Q: The target is a bacterial SUF system NifU family Fe-S cluster assembly protein, with this sequence: MSSDEARRLYQSLILEHGRAPHNYHKLEDATHTLEGNNPLCGDRYVLQLRIQDDHIEDAAFEGHGCAISMASASMMTDLIKSLSCEQAQTLFAQFQRITQGEPVLSESLPEELKAFSGLAEYPARIKCANLIWYTLQATLTQQNEPVSTE

The starting design is a 71-residue minibinder: NDEELIELLIEELEEMAQGENEGKRTPRQLRMDIEFIVDVFHDIPDRVSKESVERFREAASKLLELAERYQ

Backbone model:
């Protein structure tokens, strides 16, 4: 599969996750809850985590946003389950590099997150993709106030 | 493959055009989604049928007009 074919396949994943997001529900036994928003476009999500012994046992989210932010939240909540909080923060650091157009070792990045590698020229799309990850970071550092990209 | 991607793009546009957007998106969110779909379409090779291209173009244009009304 060529890199162009792989990129187009990843773009279809964004569309599918945007339409039918995974983990899109209230988490009944959440230990951590935090809201993030992007006031420029109106994206707004509540992230809920169940964290025990420094590991993310479950994750879910609710809210509204553009397809890119919804797909990012869907994929992130799938990927962070069973990770330690440190591993999740490391994953976010790699995601940030991808959305900014910086190189990342492909072996260290989950395949589906490569779908966001084309956003570097689109600042608004970068903010959409990163919103839920900024919310995650704030949740893991025990911030209590809603997160804003602005 | 490319054919599956174009069908997904067309399905998304047709769903939006049929009025399934009940005000759940802000006008800026709708514009961002349409522009993303159009950008993905432009990366697809020219082997897609002329009929599909025309359907895609018409649906995208109509949705962009709708998005401008909600600015």
């Amino acid at each position: 599969m060529s890199s162009d074919e792989a990129r187009r396949l990843y773009q279809s994943l964004i569309l599918e996750h945007g339409r039918a997001p995974h983990n899109y529900h209230k988490l009944e036994d959440a230990t951590h809850t935090l809201e993030g928003n992007n006031p420029l476009c109106g994206d707004r999500y509540v992230l809920q985590l169940r964290i025990q012994d420094d590991h993310i046992e479950d994750a879910a989210f609710e809210g509204h946003g553009c397809a890119i932010s919804m797909a990012s939240a869907s994929m992130m909540t799938d990927l962070i389950k069973s990770l330690s909080c440190e591993q999740a923060q490391t994953l976010f650091a790699q995601f940030q590099r991808i959305t900014q157009g910086e190189p990342v070792l492909s072996e260290s990045l989950p395949e589906e997150l490569k779908a966001f590698s084309g956003l570097a020229e689109y600042p608004a799309r970068i903010k959409c993709a990163n919103l839920i990850w900024y919310t995650l970071q704030a949740t893991l550092t025990q911030q209590n106030e809603p997160v804003s990209t602005e | 493959n490319d054919e599956e991607l174009i069908e997904l793009l067309i399905e998304e546009l047709e769903e939006m055009a049929q009025g399934e957007n009940e005000g759940k998106r802000t006008p800026r969110q709708l514009r961002m989604d349409i522009e993303f779909i159009v950008d993905v379409f432009h990366d697809i090779p020219d082997r897609v049928s002329k009929e599909s291209v025309e359907r895609f173009r018409e649906a995208a244009s109509k949705l962009l007009e709708l998005a401008e009304r909600y600015q």

How does it sit?

A: Binder helix 1 lies along target R8, S12, L15, E16 and R19. On helix 2, Q29, M32 and D33 meet the area around target C41 and C66, while F36 rests against target I14, L15, I68 and R125. All structures and binding effects here are computed, not measured, and may be mistaken.

Q: Binder Q29 hydrogen-bonds to target D43 and the C41 and G42 backbone, while I44 grazes target R8. Does Q29K+I44E sacrifice predicted binding strength?

A: Yes, a great deal. No reliable pose emerges. A long, charged lysine may fit the backbone site poorly, though I44E could also be responsible.

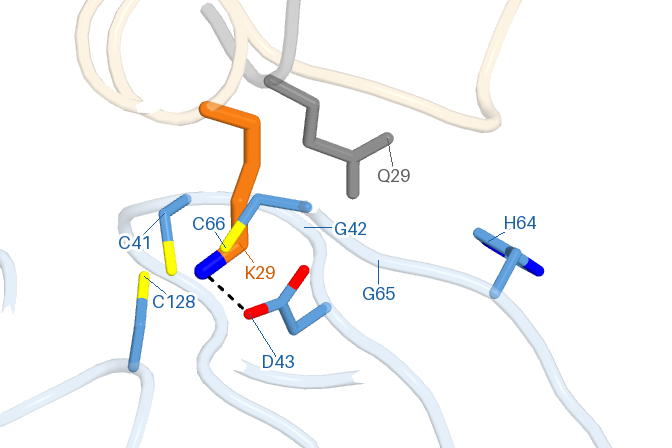
Q29K near target C41, G42, D43 and C66, with the old side chain gray, the new one orange and target residues blue. These views use one predicted model apiece and draw its polar contacts as dashes; the text follows the consensus of the predictions, so the two can differ.

Q: Binder T26 hydrogen-bonds to the target's C41 backbone, and D33 to its A67 backbone. Would the binder be expected to bind better or worse after T26S+D33T?

A: Far worse, apparently, with no dependable pose. Serine keeps a hydroxyl, so losing the carboxylate at 33 is a plausible but unproven cause.

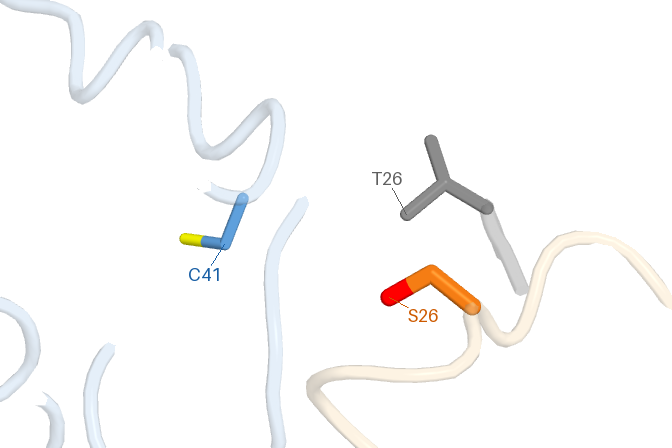
T26S beside target C41, with the variant laid onto the earlier pose.

Q: Binder L5 lies against target R8 and S12, and F36 against target I14, L15, I68 and R125. Is it true that L5H+F36L would leave modelled binding unaffected?

A: No, it would drop sharply, and the binder's placement becomes uncertain. Both substitutions alter nonpolar contacts, and their effects cannot be separated.

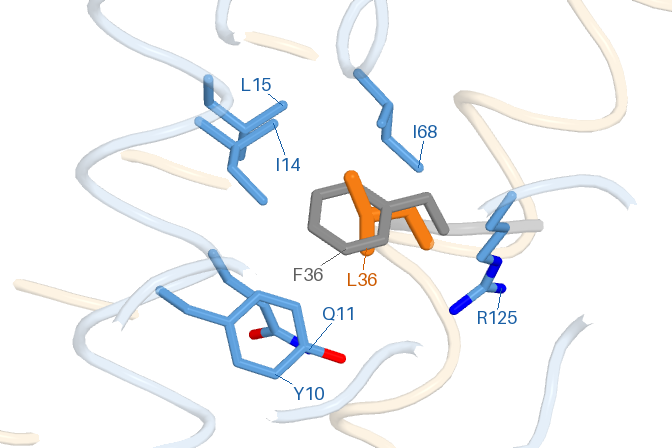
F36L among target I14, L15, I68 and R125.

Q: Binder V40 touches target Q11, a helical turn from F36 and its patch. Does F36L+V40A cost predicted strength?

A: Yes, heavily, and no trustworthy pose remains. Shrinking both neighbours together may leave too little surface against the target.

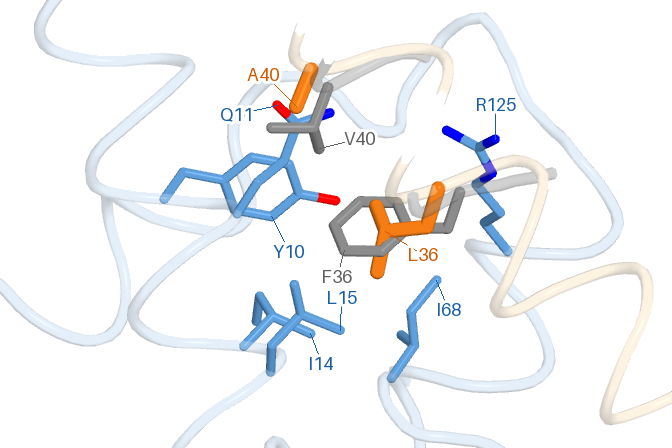
F36L+V40A near target Q11, I14, L15 and I68.

Q: Binder E11 forms a salt bridge with target R19. Is binding predicted to be better or worse after E11R?

A: Neither, it should be similar. The arginine makes no lasting contact. The bridge seems dispensable, perhaps because binder E12 and E15 also pair with target R19.

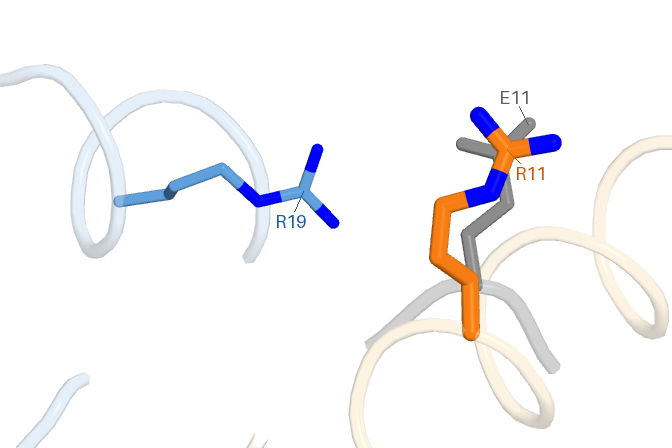
E11R beside target R19.

Q: Binder K24 has no persistent contact, and Q29 bonds to target C41, G42 and D43. Would K24R+Q29N leave computed binding unaffected?

A: No, it would rise, making this the running best. Binder R24 hydrogen-bonds to the target's R19 and G65 backbone and rests on its P21 and Y24. N29 keeps the bonds to target C41 and D43. The shorter amide may let the loop settle closer, though the credit cannot be divided.

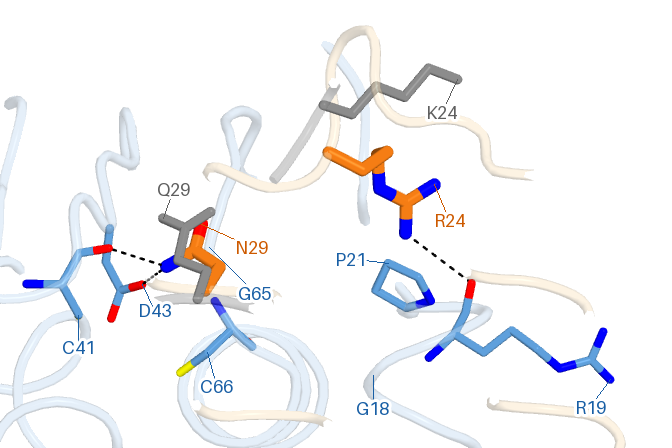
K24R+Q29N near target R19, P21, C41, D43 and G65.

Q: Binder R28 now bonds to the backbone of target P39 and L40, and N29 to target C41 and D43. Does R28K+N29Q sacrifice predicted strength?

A: Yes, it does. K28 only touches target C41. Q29 regains its bond to target G42, but binder R24 loses target R19, Y24 and G65. The longer amide may disturb that loop, although it is not isolated here.

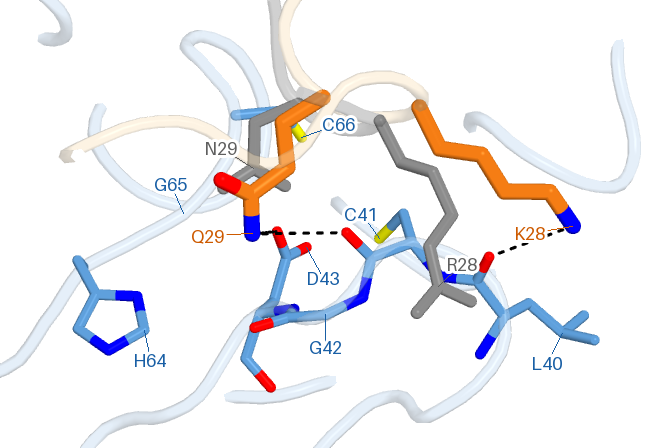
R28K+N29Q near target L40, C41, G42 and D43.

Q: Binder L9 just brushes target L15, and E12 bridges to target R19. Should binding be better or worse after L9K+E12R?

A: Much worse by prediction, with no credible pose. Added positive charge near target R19 may repel it, and lysine also replaces a nonpolar side chain.

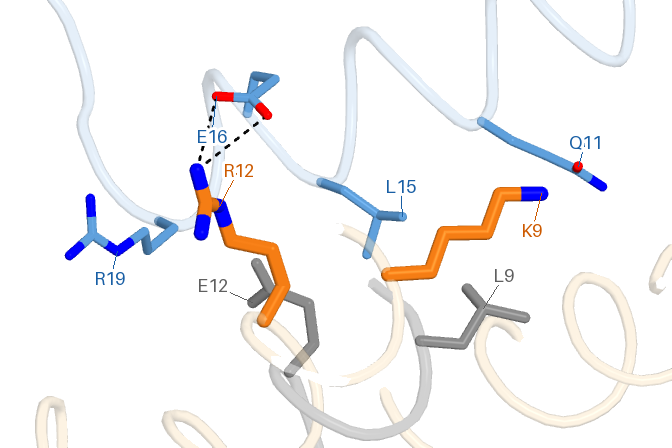
L9K+E12R near target L15, E16 and R19.

Q: Binder E12 both lies against target R19 and pairs with its charge. Is it true that E12V would leave predicted binding unaffected?

A: No, it would rise, and this becomes the running best. V12 still rests on target R19, and binder L8 gains contact with target E16 and R19. A compact nonpolar group probably suits the arginine's hydrocarbon stem, while binder E11 and E15 still supply negative charge.

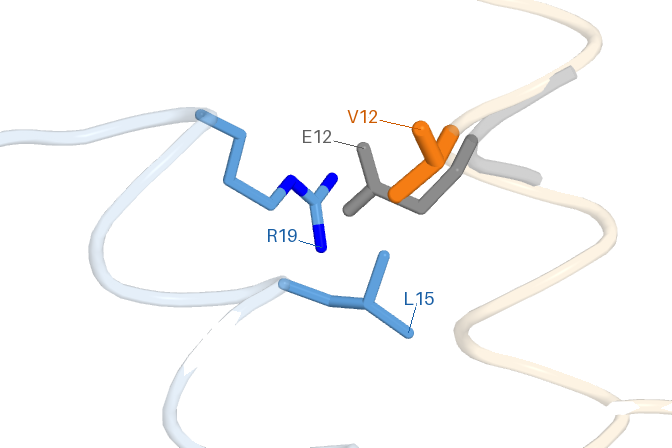
E12V beside target L15 and R19.

Q: Binder V40 touches target Q11, while the binder's own A67, on helix 3, has no steady contact. Does V40I+A67V give up modelled strength?

A: No, strength improves, and both are carried forward. I40 reaches target L15 as well as Q11, and binder R25 gains backbone bonds to target G18 and G65. Isoleucine's extra carbon may fill a gap, but V67 could help indirectly from outside the interface.

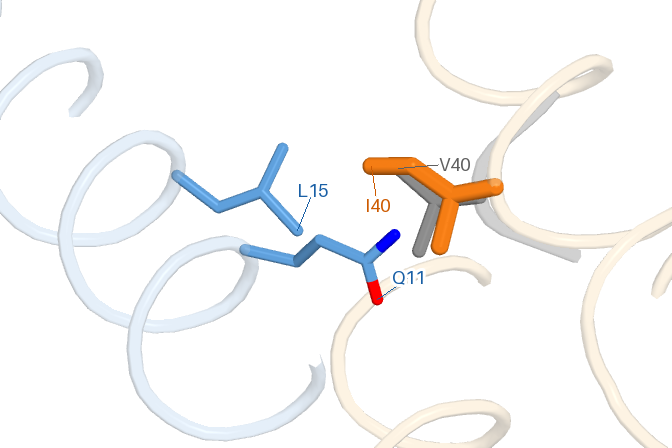
V40I beside target Q11 and L15.

Q: Binder R25 holds those backbone bonds, and M32 lies on target C41 and C128. Would predicted binding be better or worse after R25L+M32E?

A: Worse, apparently. L25 only skims the target's H64 to C66 loop, and E32 sits near target D43. Leucine's side chain cannot hydrogen-bond, and the neighbouring acids may repel, so either could hurt.

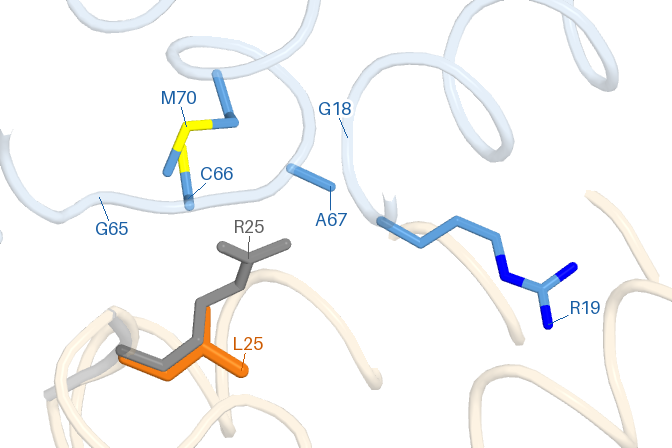
R25L near target G18, G65 and C66.

Q: Binder L8 lies against target S12, L15 and E16, and N21 grazes target R19. Would L8F+N21R leave expected binding unchanged?

A: No, it would drop. F8 meets the same residues and R21 finds no steady partner, while binder R24, R25 and M32 lose some packing. The bulkier ring may unsettle the fit, but the cause is unclear.

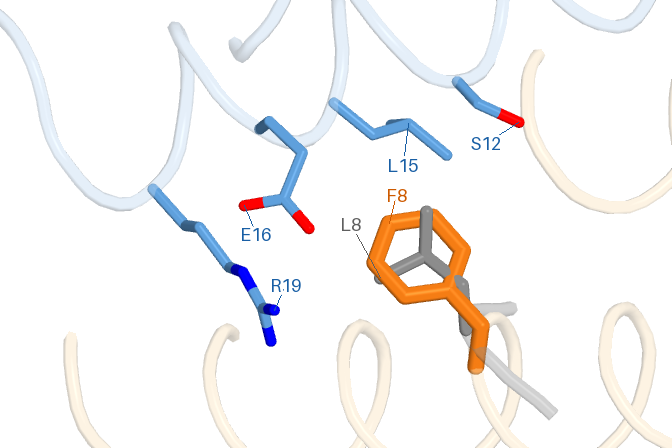
L8F against target S12, L15 and E16.

Q: Binder N1 makes no lasting contact. Does N1W sacrifice predicted strength?

A: Yes, severely. W1 hardly reaches target R7, and the pose shifts. Binder F36 and I40 pick up target Y122, but the salt bridges from D2 to target R8 and E11 to target R19 disappear. The large ring seems to favor a poorer arrangement.

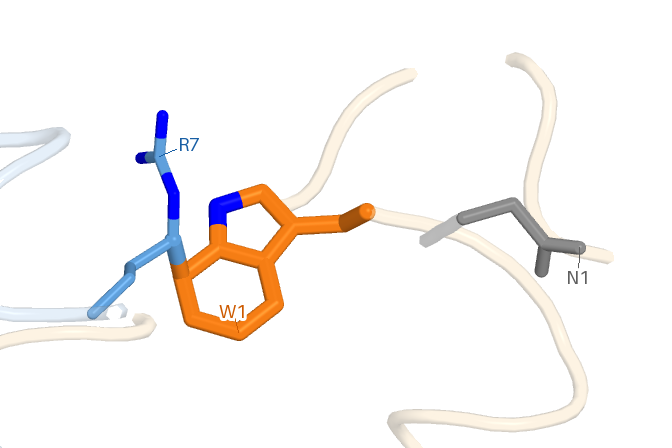
N1W near target R7, with the old binder laid onto the new pose.

Q: Binder D2 bridges to target R8, and F36 covers target I14, L15, I68 and R125. Is binding modelled as better or worse after D2E+F36L?

A: Neither, it should be similar. E2 only grazes target R8 and L36 keeps just target I68, but binder L5 and L8 gain packing, which may compensate. The earlier losses with F36L may therefore depend on its partner substitutions or on the earlier design.

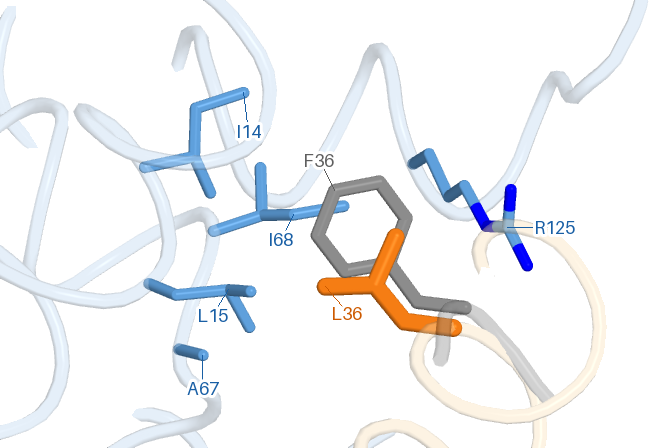
F36L near target I14, L15, I68 and R125.

Q: Binder N1 has no steady partner, and E15 bridges to target R19. Is it true that N1D+E15L would leave predicted binding unaffected?

A: Yes, essentially, although the pose shifts. D1 hydrogen-bonds to target R7 through backbone, and L15 rests on target R19. Helix 1 trades contacts with target R8 and S12 for S3 and A6, perhaps an even exchange.

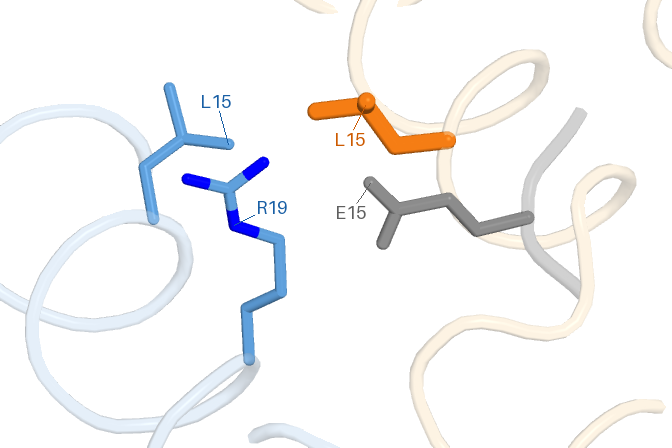
E15L beside target L15 and R19.

Q: Binder R25 bonds to the backbone of target G18 and G65, and R28 to that of target P39. Does R25K+R28K sacrifice computed strength?

A: No, strength improves, giving a new running best. K25 keeps the bond to target G65, K28 keeps target P39 and adds packing on G42, and binder N29 gains a bond to target G42. Slimmer lysines may fit these loops better while still donating hydrogen bonds. Neither is tested alone.

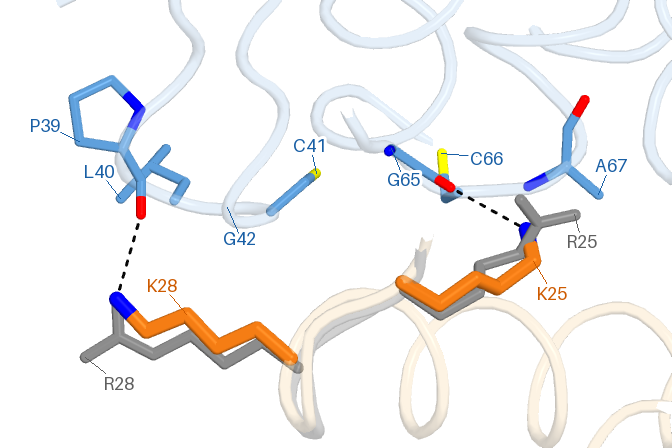
R25K+R28K near target P39, C41, G42 and G65.

Q: Binder M16 has no regular contact, and F36 sits on target I14, L15, I68 and R125. Would predicted binding be better or worse after M16E+F36Y?

A: Neither, it should be similar. E16 stays clear of the target and Y36 keeps the same partners, suggesting that the ring does the packing and the hydroxyl adds little.

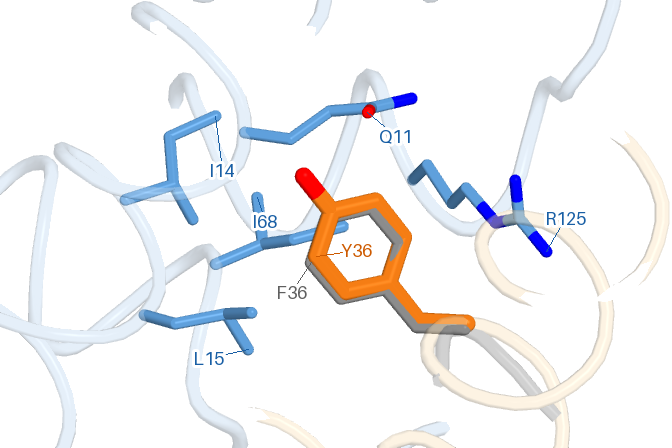
F36Y among target I14, L15, I68 and R125.

Q: Binder D33 lies on target C66 and A67 and bonds to the latter's backbone, while the binder's D43 brushes target R7 and Q11. Would D33S+D43E leave modelled binding unaffected?

A: No, it would fall steeply. S33 keeps the bond but loses the packing, E43 remains peripheral, and binder R24 loses target R19, Y24 and G65. Aspartate at 33 may help organize this region, though neither of its replacements comes alone.

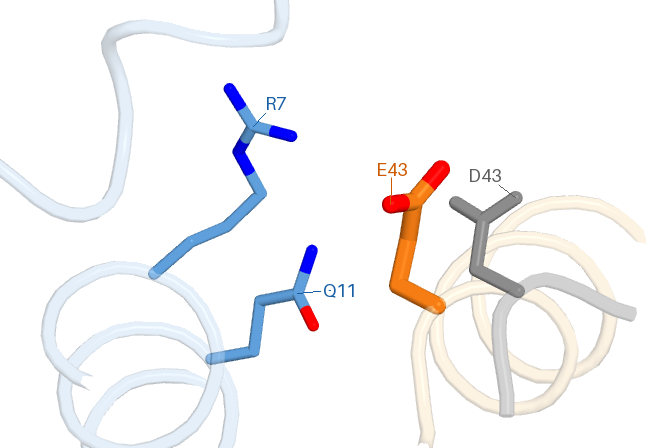
D43E near target R7 and Q11.

Q: Which design is best overall?

A: The one carrying E12V+K24R+R25K+R28K+Q29N+V40I+A67V, predicted to bind far better than the start: NDEELIELLIEVLEEMAQGENEGRKTPKNLRMDIEFIVDIFHDIPDRVSKESVERFREAASKLLELVERYQ

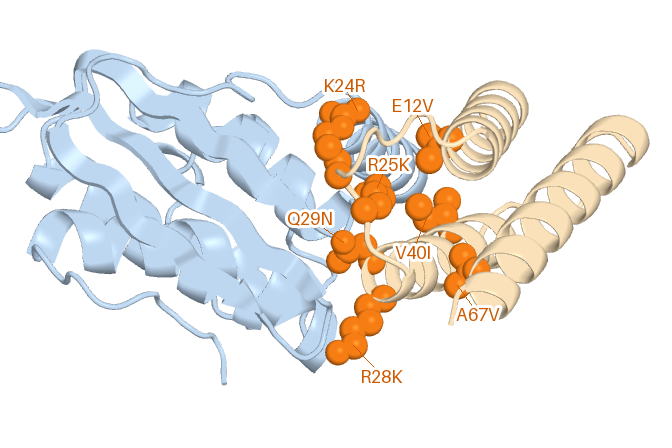
The final complex, with the target pale blue, the binder pale orange and side chains that differ from the start as orange spheres.

Q: What does this target want from a binder?

A: The predictions favor hydrogen bonds to the target's exposed backbone around P39 to G42 and G65 to A67. The binder supplies them with arginine at 24, lysines at 25 and 28, a short amide at 29 and aspartate at 33.

They also favor nonpolar packing: leucine at 8 against target L15, valine at 12 against target R19, methionine at 32 on target C41, and isoleucine at 40 by target Q11. Phenylalanine or tyrosine at 36 covers the target's I14, L15 and I68 patch, though leucine can be tolerated. Binder acids at 2, 11, 15 and 39 pair with target arginines, but the bridges tested appear individually expendable.

The clearest thing to avoid is tryptophan at binder position 1. With less certainty, since they come in pairs, the predictions also disfavor positive charge at 9 and 12, lysine at 29, leucine at 25, an acid at 32, a ring at 8, replacing D33, and shrinking 36 and 40 together.